# Fitting a Nanobody to an ABC Transporter ATPase

How can a binder cover exposed aromatic and aliphatic side chains while satisfying the charges and backbone groups scattered among them? That is the problem posed by a patch of loops and helices on the target, the ATPase component of an ABC-type cobalamin/Fe3+-siderophore transport system from *Cryptobacterium curtum*.

Target sequence: MGVAIVRVHSFFEGSFHVLIHVLARISGRKRSGKTTRRYRTCLFAYIPQTHTPPFPFTVRDVVALGRTPYLGQFNRMGATDEAIVNECMERMGVDIWSDRPYTELSGGQQQLALIARALAQQPQLLIMDEPTASLDFGNQQLVLRQVRQLTEDGMGVLMVTHDPSHALACAHHVVIMEAGTVTAEGTPRDVVDTACLERIYHADVQVMDVQVPKGIQRVCVPLIGETLT

Starting nanobody: QVQLVESGGGLVQAGGSLRLSCAASGRTSGIALVGWFRQAPGKEREFVAVVVVVVDKTDYAHSVKGRFTISRDNAKNTVYLQMNSLKPEDTAVYYCAVADNYSPGFRFNYWGQGTQVTVSS

In silico complex, binder last:
């Protein structure tokens, strides 16, 4: 089951803890008095923005860092960890570059490697703050396709985005936040409509259904240029 | 917070050897990188050696490759720098540093106070 949030940027930072606490409570039924410390620290995995590593890390090295929470302070990973890392790379389609320097990947491929690193933590929920913000159109599609596939495979995803088209394309549930308050929630079809977007963005837009080869998709059309008569 | 304490520095003749130790203590959710840096008087701090902990992959500055070896004793939470064939230009304060798993951009966020190494000719 996947979750997505359309975020007004200035608000989300203040309310993020509330949403995480609610989601942690939903999955907290696995808490016990045993080794809950390690289990709790891997309940969520946060995907940060990409940065240039100070050393020539391979893609495998970057993804392997996701195993660090399961290891002793200076311990290296073992065979079980290696298998998890390989599976995560394969799942995100970055295994074919596993020995290449991370910095040689495109921005979209780098983002997929960071998602694979987050998956290596074996979380119940992935949290992504504008995961495509600095990517071109093609790389955005590459990343969003994989995020949608993850949710269809049963991974919980909380994605914060300012792009309504991304919410329409890959979200199962949308929460609209404005000035610190949830103002709407529901399916993308029920929530992301023309009136909502005009209110949030103060922009002239049209939300409509269009026919594509595999059915009908809902899209957001900015009304900027000339219309054809 | 992790705390780092270096030891093992001192005075040694050129061609000699020293082993530096860096003991880590305190709370940590995991250490991604641990490394050694050095700073000679009037110069900028420079990289010496690093290990990517989870994969046990090491890297060295060109000036020390083949002479210095970084290693670990996991039972003691200690990282070592074995320095062989020392030269006068290796004279510096040596620092241990750590980047934990939550350090954005793989920055070294925790530093020891340093240990002096002096190599006489």
């Amino acid at each position: 089951m996947g979750v997505a949030i359309v975020r007004v940027h200035s608000f989300f930072e203040g309310s993020f803890h509330v949403l995480i606490h609610v989601l942690a409570r939903i999955s907290g039924r696995k808490r016990s008095g045993k080794t809950t410390r390690r289990y709790r620290t891997c309940l969520f995995a946060y995907i940060p923005q990409t940065h240039t590593p100070p050393f020539p890390f391979t893609v495998r090295d970057v993804v392997a860092l996701g195993r660090t929470p399961y290891l002793g302070q200076f311990n290296r990973m073992g065979a079980t960890d290696e298998a998890i890392v390989n599976e995560c790379m394969e799942r995100m389609g970055v295994d074919i570059w596993s020995d290449r320097p991370y910095t040689e990947l495109s921005g979209g491929q780098q983002q997929l490697a960071l998602i694979a690193r987050a998956l290596a933590q074996q979380p119940q929920l992935l949290i992504m703050d504008e995961p495509t913000a600095s990517l071109d159109f093609g790389n955005q599609q590459l990343v969003l396709r994989q995020v949608r596939q993850l949710t269809e495979d049963g991974m919980g995803v909380l994605m914060v985005t300012h792009d309504p088209s991304h919410a329409l394309a890959c979200a199962h549930h949308v929460v609209i936040m404005e000035a610190g308050t949830v103002t709407a929630e529901g399916t993308p079809r029920d929530v992301v409509d023309t009136a909502c977007l005009e209110r949030i963005y103060h922009a002239d837009v049209q939300v409509m259904d269009v026919q594509v080869p595999k059915g009908i998709q809902r899209v957001c059309v900015p009304l900027i240029g000339e219309t054809l008569t | 917070q992790v705390q780092l304490v270096e030891s093992g520095g001192g005075l040694v003749q050129a061609g000699g050897s020293l082993r530096l130790s860096c003991a880590a203590s305190g709370r940590t959710s995991g250490i991604a990188l641990v490394g050694w840096f050095r700073q000679a008087p009037g110069k900028e701090r420079e990289f010496v050696a690093v290990v990517v902990v989870v994969v046990d992959k090491t890297d060295y500055a060109h000036s020390v490759k083949g002479r210095f070896t970084i290693s670990r004793d996991n039972a003691k939470n200690t990282v070592y720098l074995q320095m062989n064939s020392l030269k006068p230009e290796d004279t510096a304060v040596y620092y241990c540093a750590v980047a934990d798993n939550y350090s954005p951009g793989f920055r070294f966020n925790y530093w020891g106070q340093g240990t002096q190494v002096t190599v006489s000719s």

All structures and changes in binding described here are predicted, not measured. Residues are numbered sequentially along each chain, without an antibody numbering scheme. Mutations are always in the binder, and each trial starts from the template, the best design so far.

## Trial 1

In CDR2, binder K57 forms a salt bridge with target D61. Is binding impaired by K57E?

Prediction: Yes, impaired. The glutamate sits close to D61, probably turning attraction into repulsion.

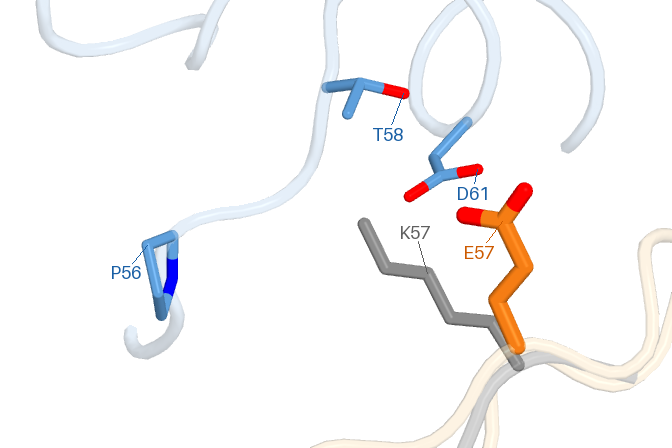
K57E beside target P56, T58 and D61, with the old side chain gray, the new one orange and target residues blue. Dashes in these pictures mark polar contacts in a single prediction; some don't hold up in repeat predictions, and the text doesn't count them.

## Trial 2

Binder V54 touches target A64, L65 and L71 and shares a backbone hydrogen bond with M77. In CDR3, N101 rests against target T68. Would V54L+N101Y help or hurt the interaction?

Prediction: Neither, really. The leucine reaches target R67 and T68, while the tyrosine spreads over L65, G66, T68 and P69 and hydrogen-bonds to Q121. Lost contacts with target P53, F55 and F57 may offset these gains. The template stays.

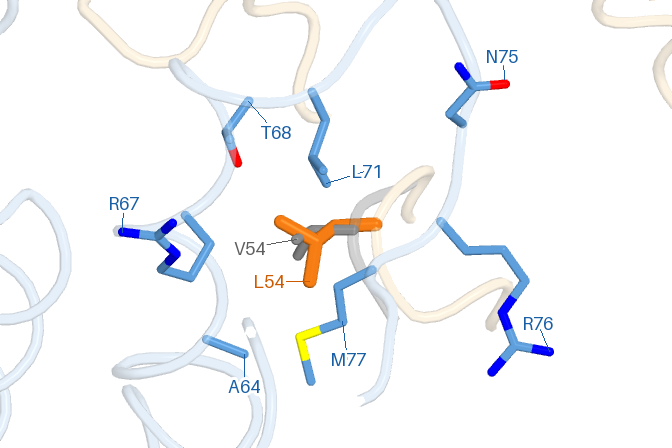
V54L among target A64, R67, T68, L71 and M77.

## Trial 3

Binder V52 and V53 lean on target F57 and F74, respectively. Imagine the template with V52L+V53P. How would its affinity compare?

Prediction: Higher affinity, and this becomes the template. The leucine keeps target F57 and extends to D61 and L65, while the proline retains F74. Better filling and a stiffer CDR2 could both contribute.

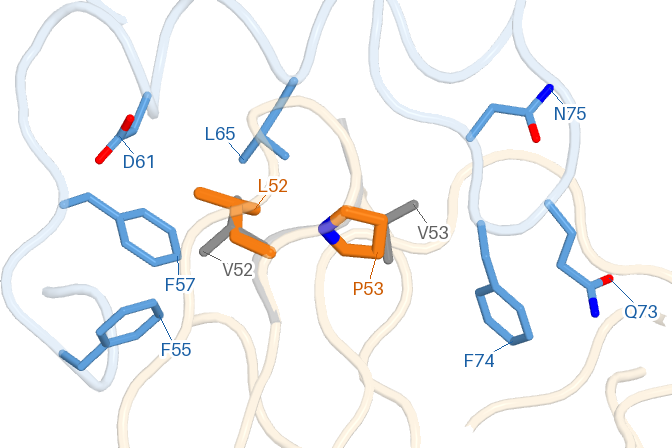
V52L+V53P near target F57, D61, L65 and F74.

## Trial 4

Binder N101 now hydrogen-bonds to target T68 and the L65 backbone, and binder Y102 grazes target Q121. Does N101L+Y102R give the target a stronger partner?

Prediction: No, an equivalent one, so the template stays. The leucine meets target L65, P69 and R117, while the arginine finds no lasting contact. Nonpolar contact may roughly repay the lost hydrogen bonds.

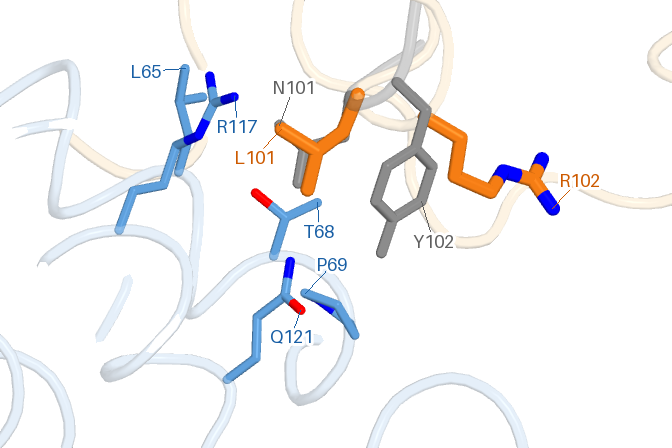
N101L+Y102R near target L65, T68, P69, R117 and Q121.

## Trial 5

In CDR1, binder I31 lies against target Q73 and F74. Is binding increased, decreased or unchanged by I31Y?

Prediction: Increased, and I31Y joins the template. The tyrosine keeps both contacts and adds hydrogen bonding to Q73, including between backbones. The backbones of binder R27 and G30 also gain bonds to target Q73 and T68, respectively, suggesting that the whole loop settles more closely.

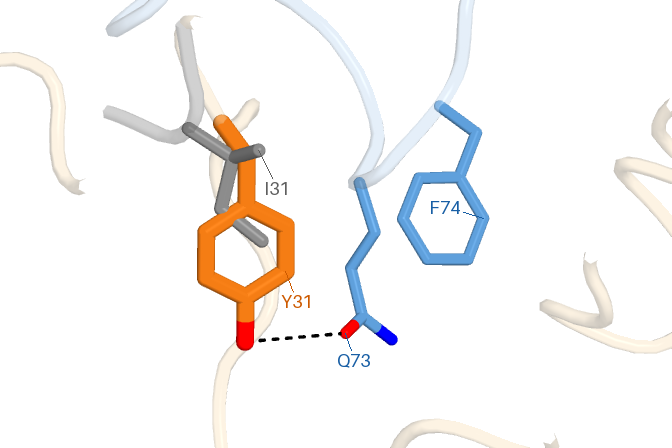
I31Y beside target Q73 and F74.

## Trial 6

Binder G30 shares backbone hydrogen bonds with target T68 and L71, while binder V54 contacts target A64, L71 and M77. Is binding impaired by G30D+V54I?

Prediction: Yes, severely. The isoleucine broadens its contacts, but the aspartate has no steady partner, and binder R27 and Y31 lose their backbone bonds to target Q73. CDR1 may need glycine's flexibility, although neither mutation is tested alone.

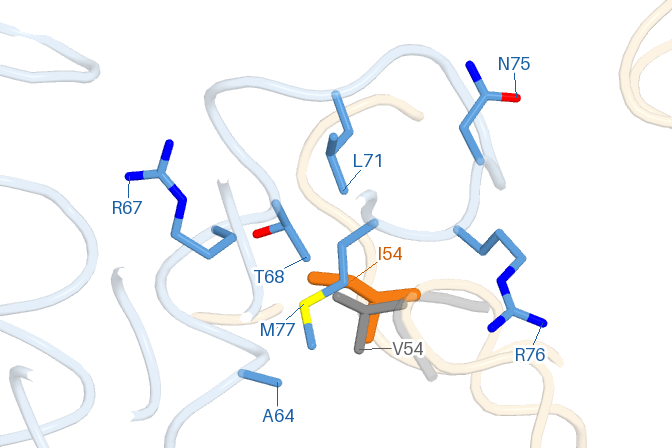
V54I among target A64, R67, T68, L71 and M77.

## Trial 7

Binder A32 brushes target L65, and binder P53 sits against target F74. Would A32G+P53T help or hurt?

Prediction: Hurt. The glycine only skims the target, the threonine still meets F74, and binder Y31 loses a hydrogen bond to target Q73. Both mutations add backbone freedom, which may make the loops costlier to order.

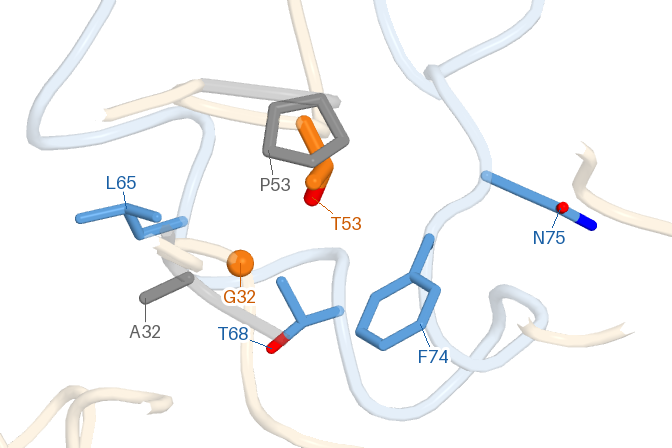
A32G+P53T near target L65, T68, F74 and N75.

## Trial 8

Binder Y31 bonds to target Q73 and touches F74. Binder F106 covers target H51, P53, P54, F57 and L65. Imagine a version differing only by Y31S+F106W. How would its affinity compare?

Prediction: Roughly unchanged, and the template stays. Serine gives up the ring's packing but preserves the hydrogen bonds to Q73. Tryptophan covers the same patch as before and bonds to target H51. The ring at 31 may be dispensable, or tryptophan may compensate.

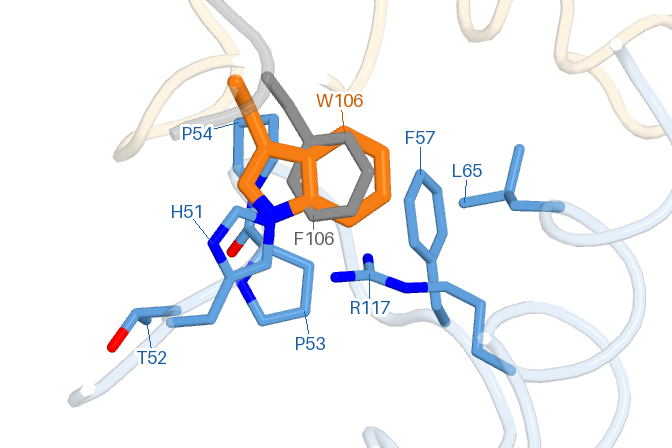
F106W among target H51, P53, P54, F57 and L65.

## Trial 9

Binder Y31 hydrogen-bonds to target Q73, and binder K57 pairs with target D61. Does Y31M+K57N make a stronger partner than the template?

Prediction: No, a weaker one. Methionine touches target Q73 and F74 without hydrogen bonding, and asparagine replaces the salt bridge with a hydrogen bond. Either loss could be responsible.

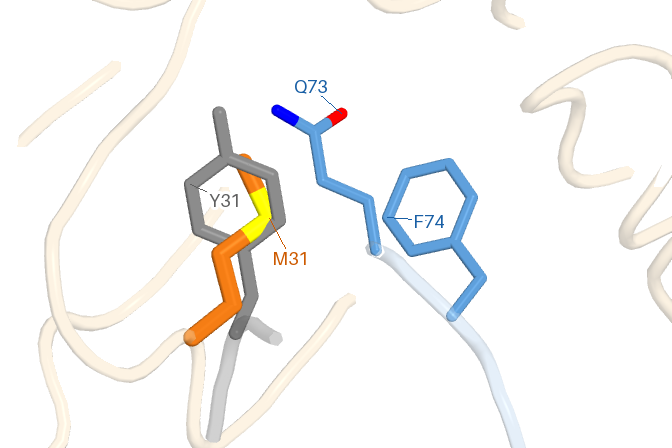
Y31M beside target Q73 and F74.

## Trial 10

Binder Y31 engages target Q73 through both backbone and side chain, and also meets F74. Classify the effect of Y31D on binding as increased, decreased or unchanged.

Prediction: Decreased. Aspartate keeps a hydrogen bond to Q73 and contact with F74, but binder positions 27, 30 and 31 each lose a backbone bond to the target. The loop probably seats less well.

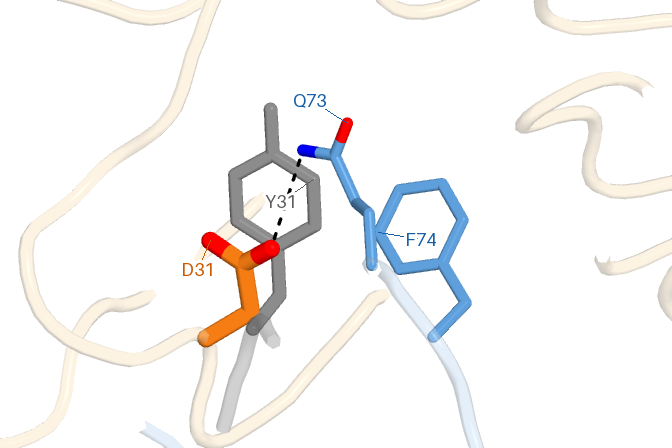
Y31D beside target Q73 and F74.

## Trial 11

Binder A32 hardly reaches target L65, while binder P53 contacts target F74. Is binding impaired by A32Q+P53L?

Prediction: Yes, impaired. Glutamine now rests on L65 and leucine retains F74, while binder K57 and N77 lose packing against target D61 and Q73. These shifts offer no clear explanation. As in trial 7, removing proline may matter, but position 32 changes too.

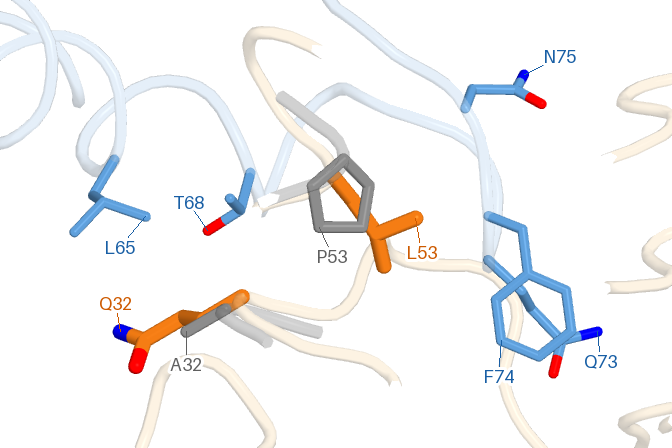
A32Q+P53L near target L65, T68, Q73 and F74.

## Trial 12

The ring of binder F106 spans target H51, P53, P54, F57 and L65. Would F106I help or hurt?

Prediction: Neither, really, so the template stays. Isoleucine reaches only target P54 and F57, suggesting that the ring's wider coverage adds little.

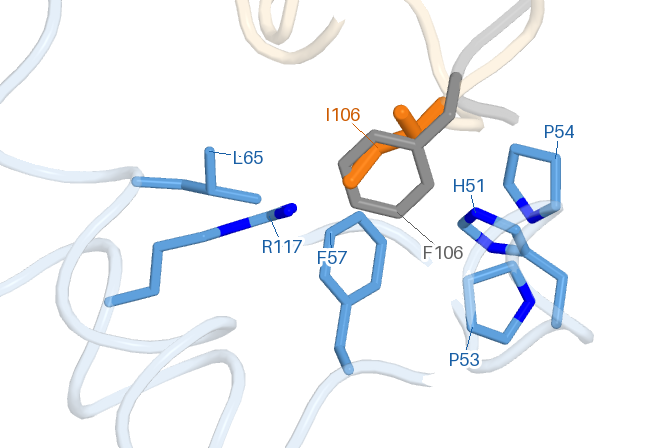
F106I among target H51, P53, P54, F57 and L65.

## Trial 13

Binder V34 touches target F74, and binder N101 hydrogen-bonds to target T68. Imagine the template with V34M+N101I. How would its affinity compare?

Prediction: Much lower affinity. Isoleucine contacts target L65, P69 and Q121, but methionine makes no stable contact, and binder A24 and P53 also lose target F74. A similar leucine at 101 is tolerated in trial 4, so disruption around F74 is the likelier cause, though it is not isolated.

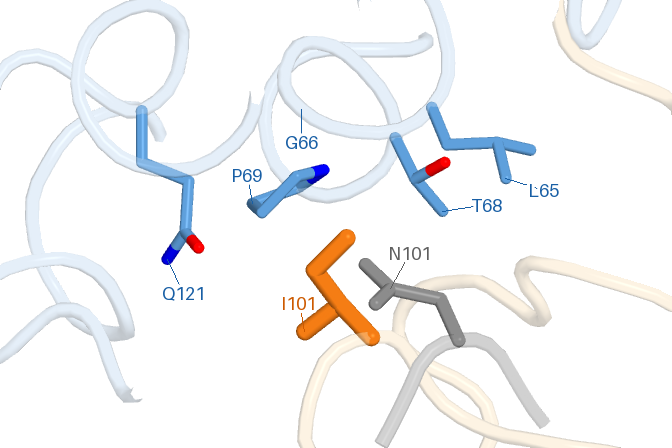
N101I near target L65, T68, P69 and Q121.

## Trial 14

Binder N101 bonds to target T68, while binder F106 lies across target H51, P53, P54, F57 and L65. Does N101Y+F106L give the target a stronger partner?

Prediction: Yes, a stronger partner, and both mutations are kept. Tyrosine covers target L65, G66, T68 and P69 and hydrogen-bonds to Q121, while leucine retains H51 and P54. The tyrosine plausibly contributes, but it makes the same contacts in trial 2 without a net gain, so the accompanying mutations seem to matter.

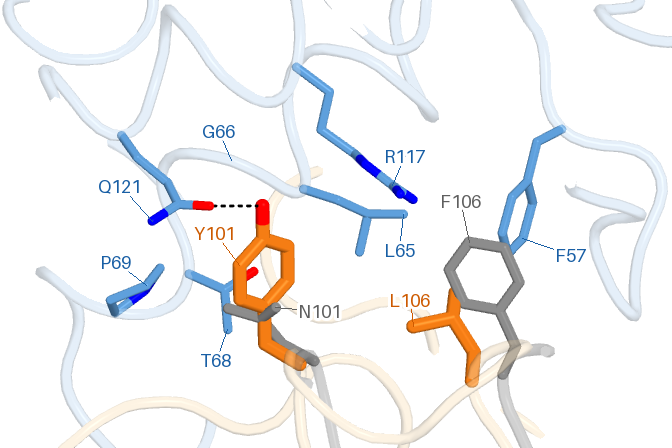
N101Y+F106L near target F57, L65, T68, P69 and Q121.

## What the target wants

The best design carries I31Y+V52L+V53P+N101Y+F106L and is predicted to bind far better than the starting nanobody, with a confidently modelled interface.

Final sequence: QVQLVESGGGLVQAGGSLRLSCAASGRTSGYALVGWFRQAPGKEREFVAVVLPVVDKTDYAHSVKGRFTISRDNAKNTVYLQMNSLKPEDTAVYYCAVADYYSPGLRFNYWGQGTQVTVSS

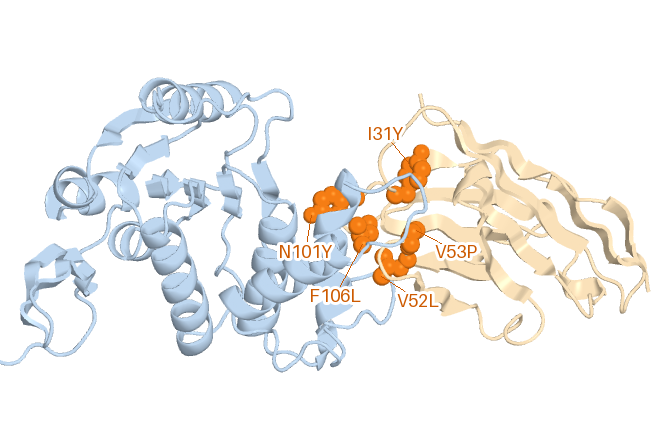
The final complex, with the target pale blue, the binder pale orange and side chains that differ from the start as orange spheres.

The predictions favor a close, largely nonpolar enclosure for target F74, including binder A24, Y31, V34, P53 and V79. Binder L33, F47, V50 and F108 cover target F55. Charges are matched, with binder K57 opposite target D61 and binder D56 opposite target R76.

They also favor a CDR1 that bonds through its backbone, with glycine at 30 and tyrosine at 31, or possibly serine. Leucine at 52 with proline at 53 suits CDR2, and tyrosine at 101 with leucine at 106 suits CDR3, although 106 accepts several hydrophobic side chains.

The predictions argue against acidic residues at binder positions 31 and 57 and, less certainly, against replacing binder G30, V34 or P53. Extra contacts in one place appear to be worth little if they loosen the fit elsewhere.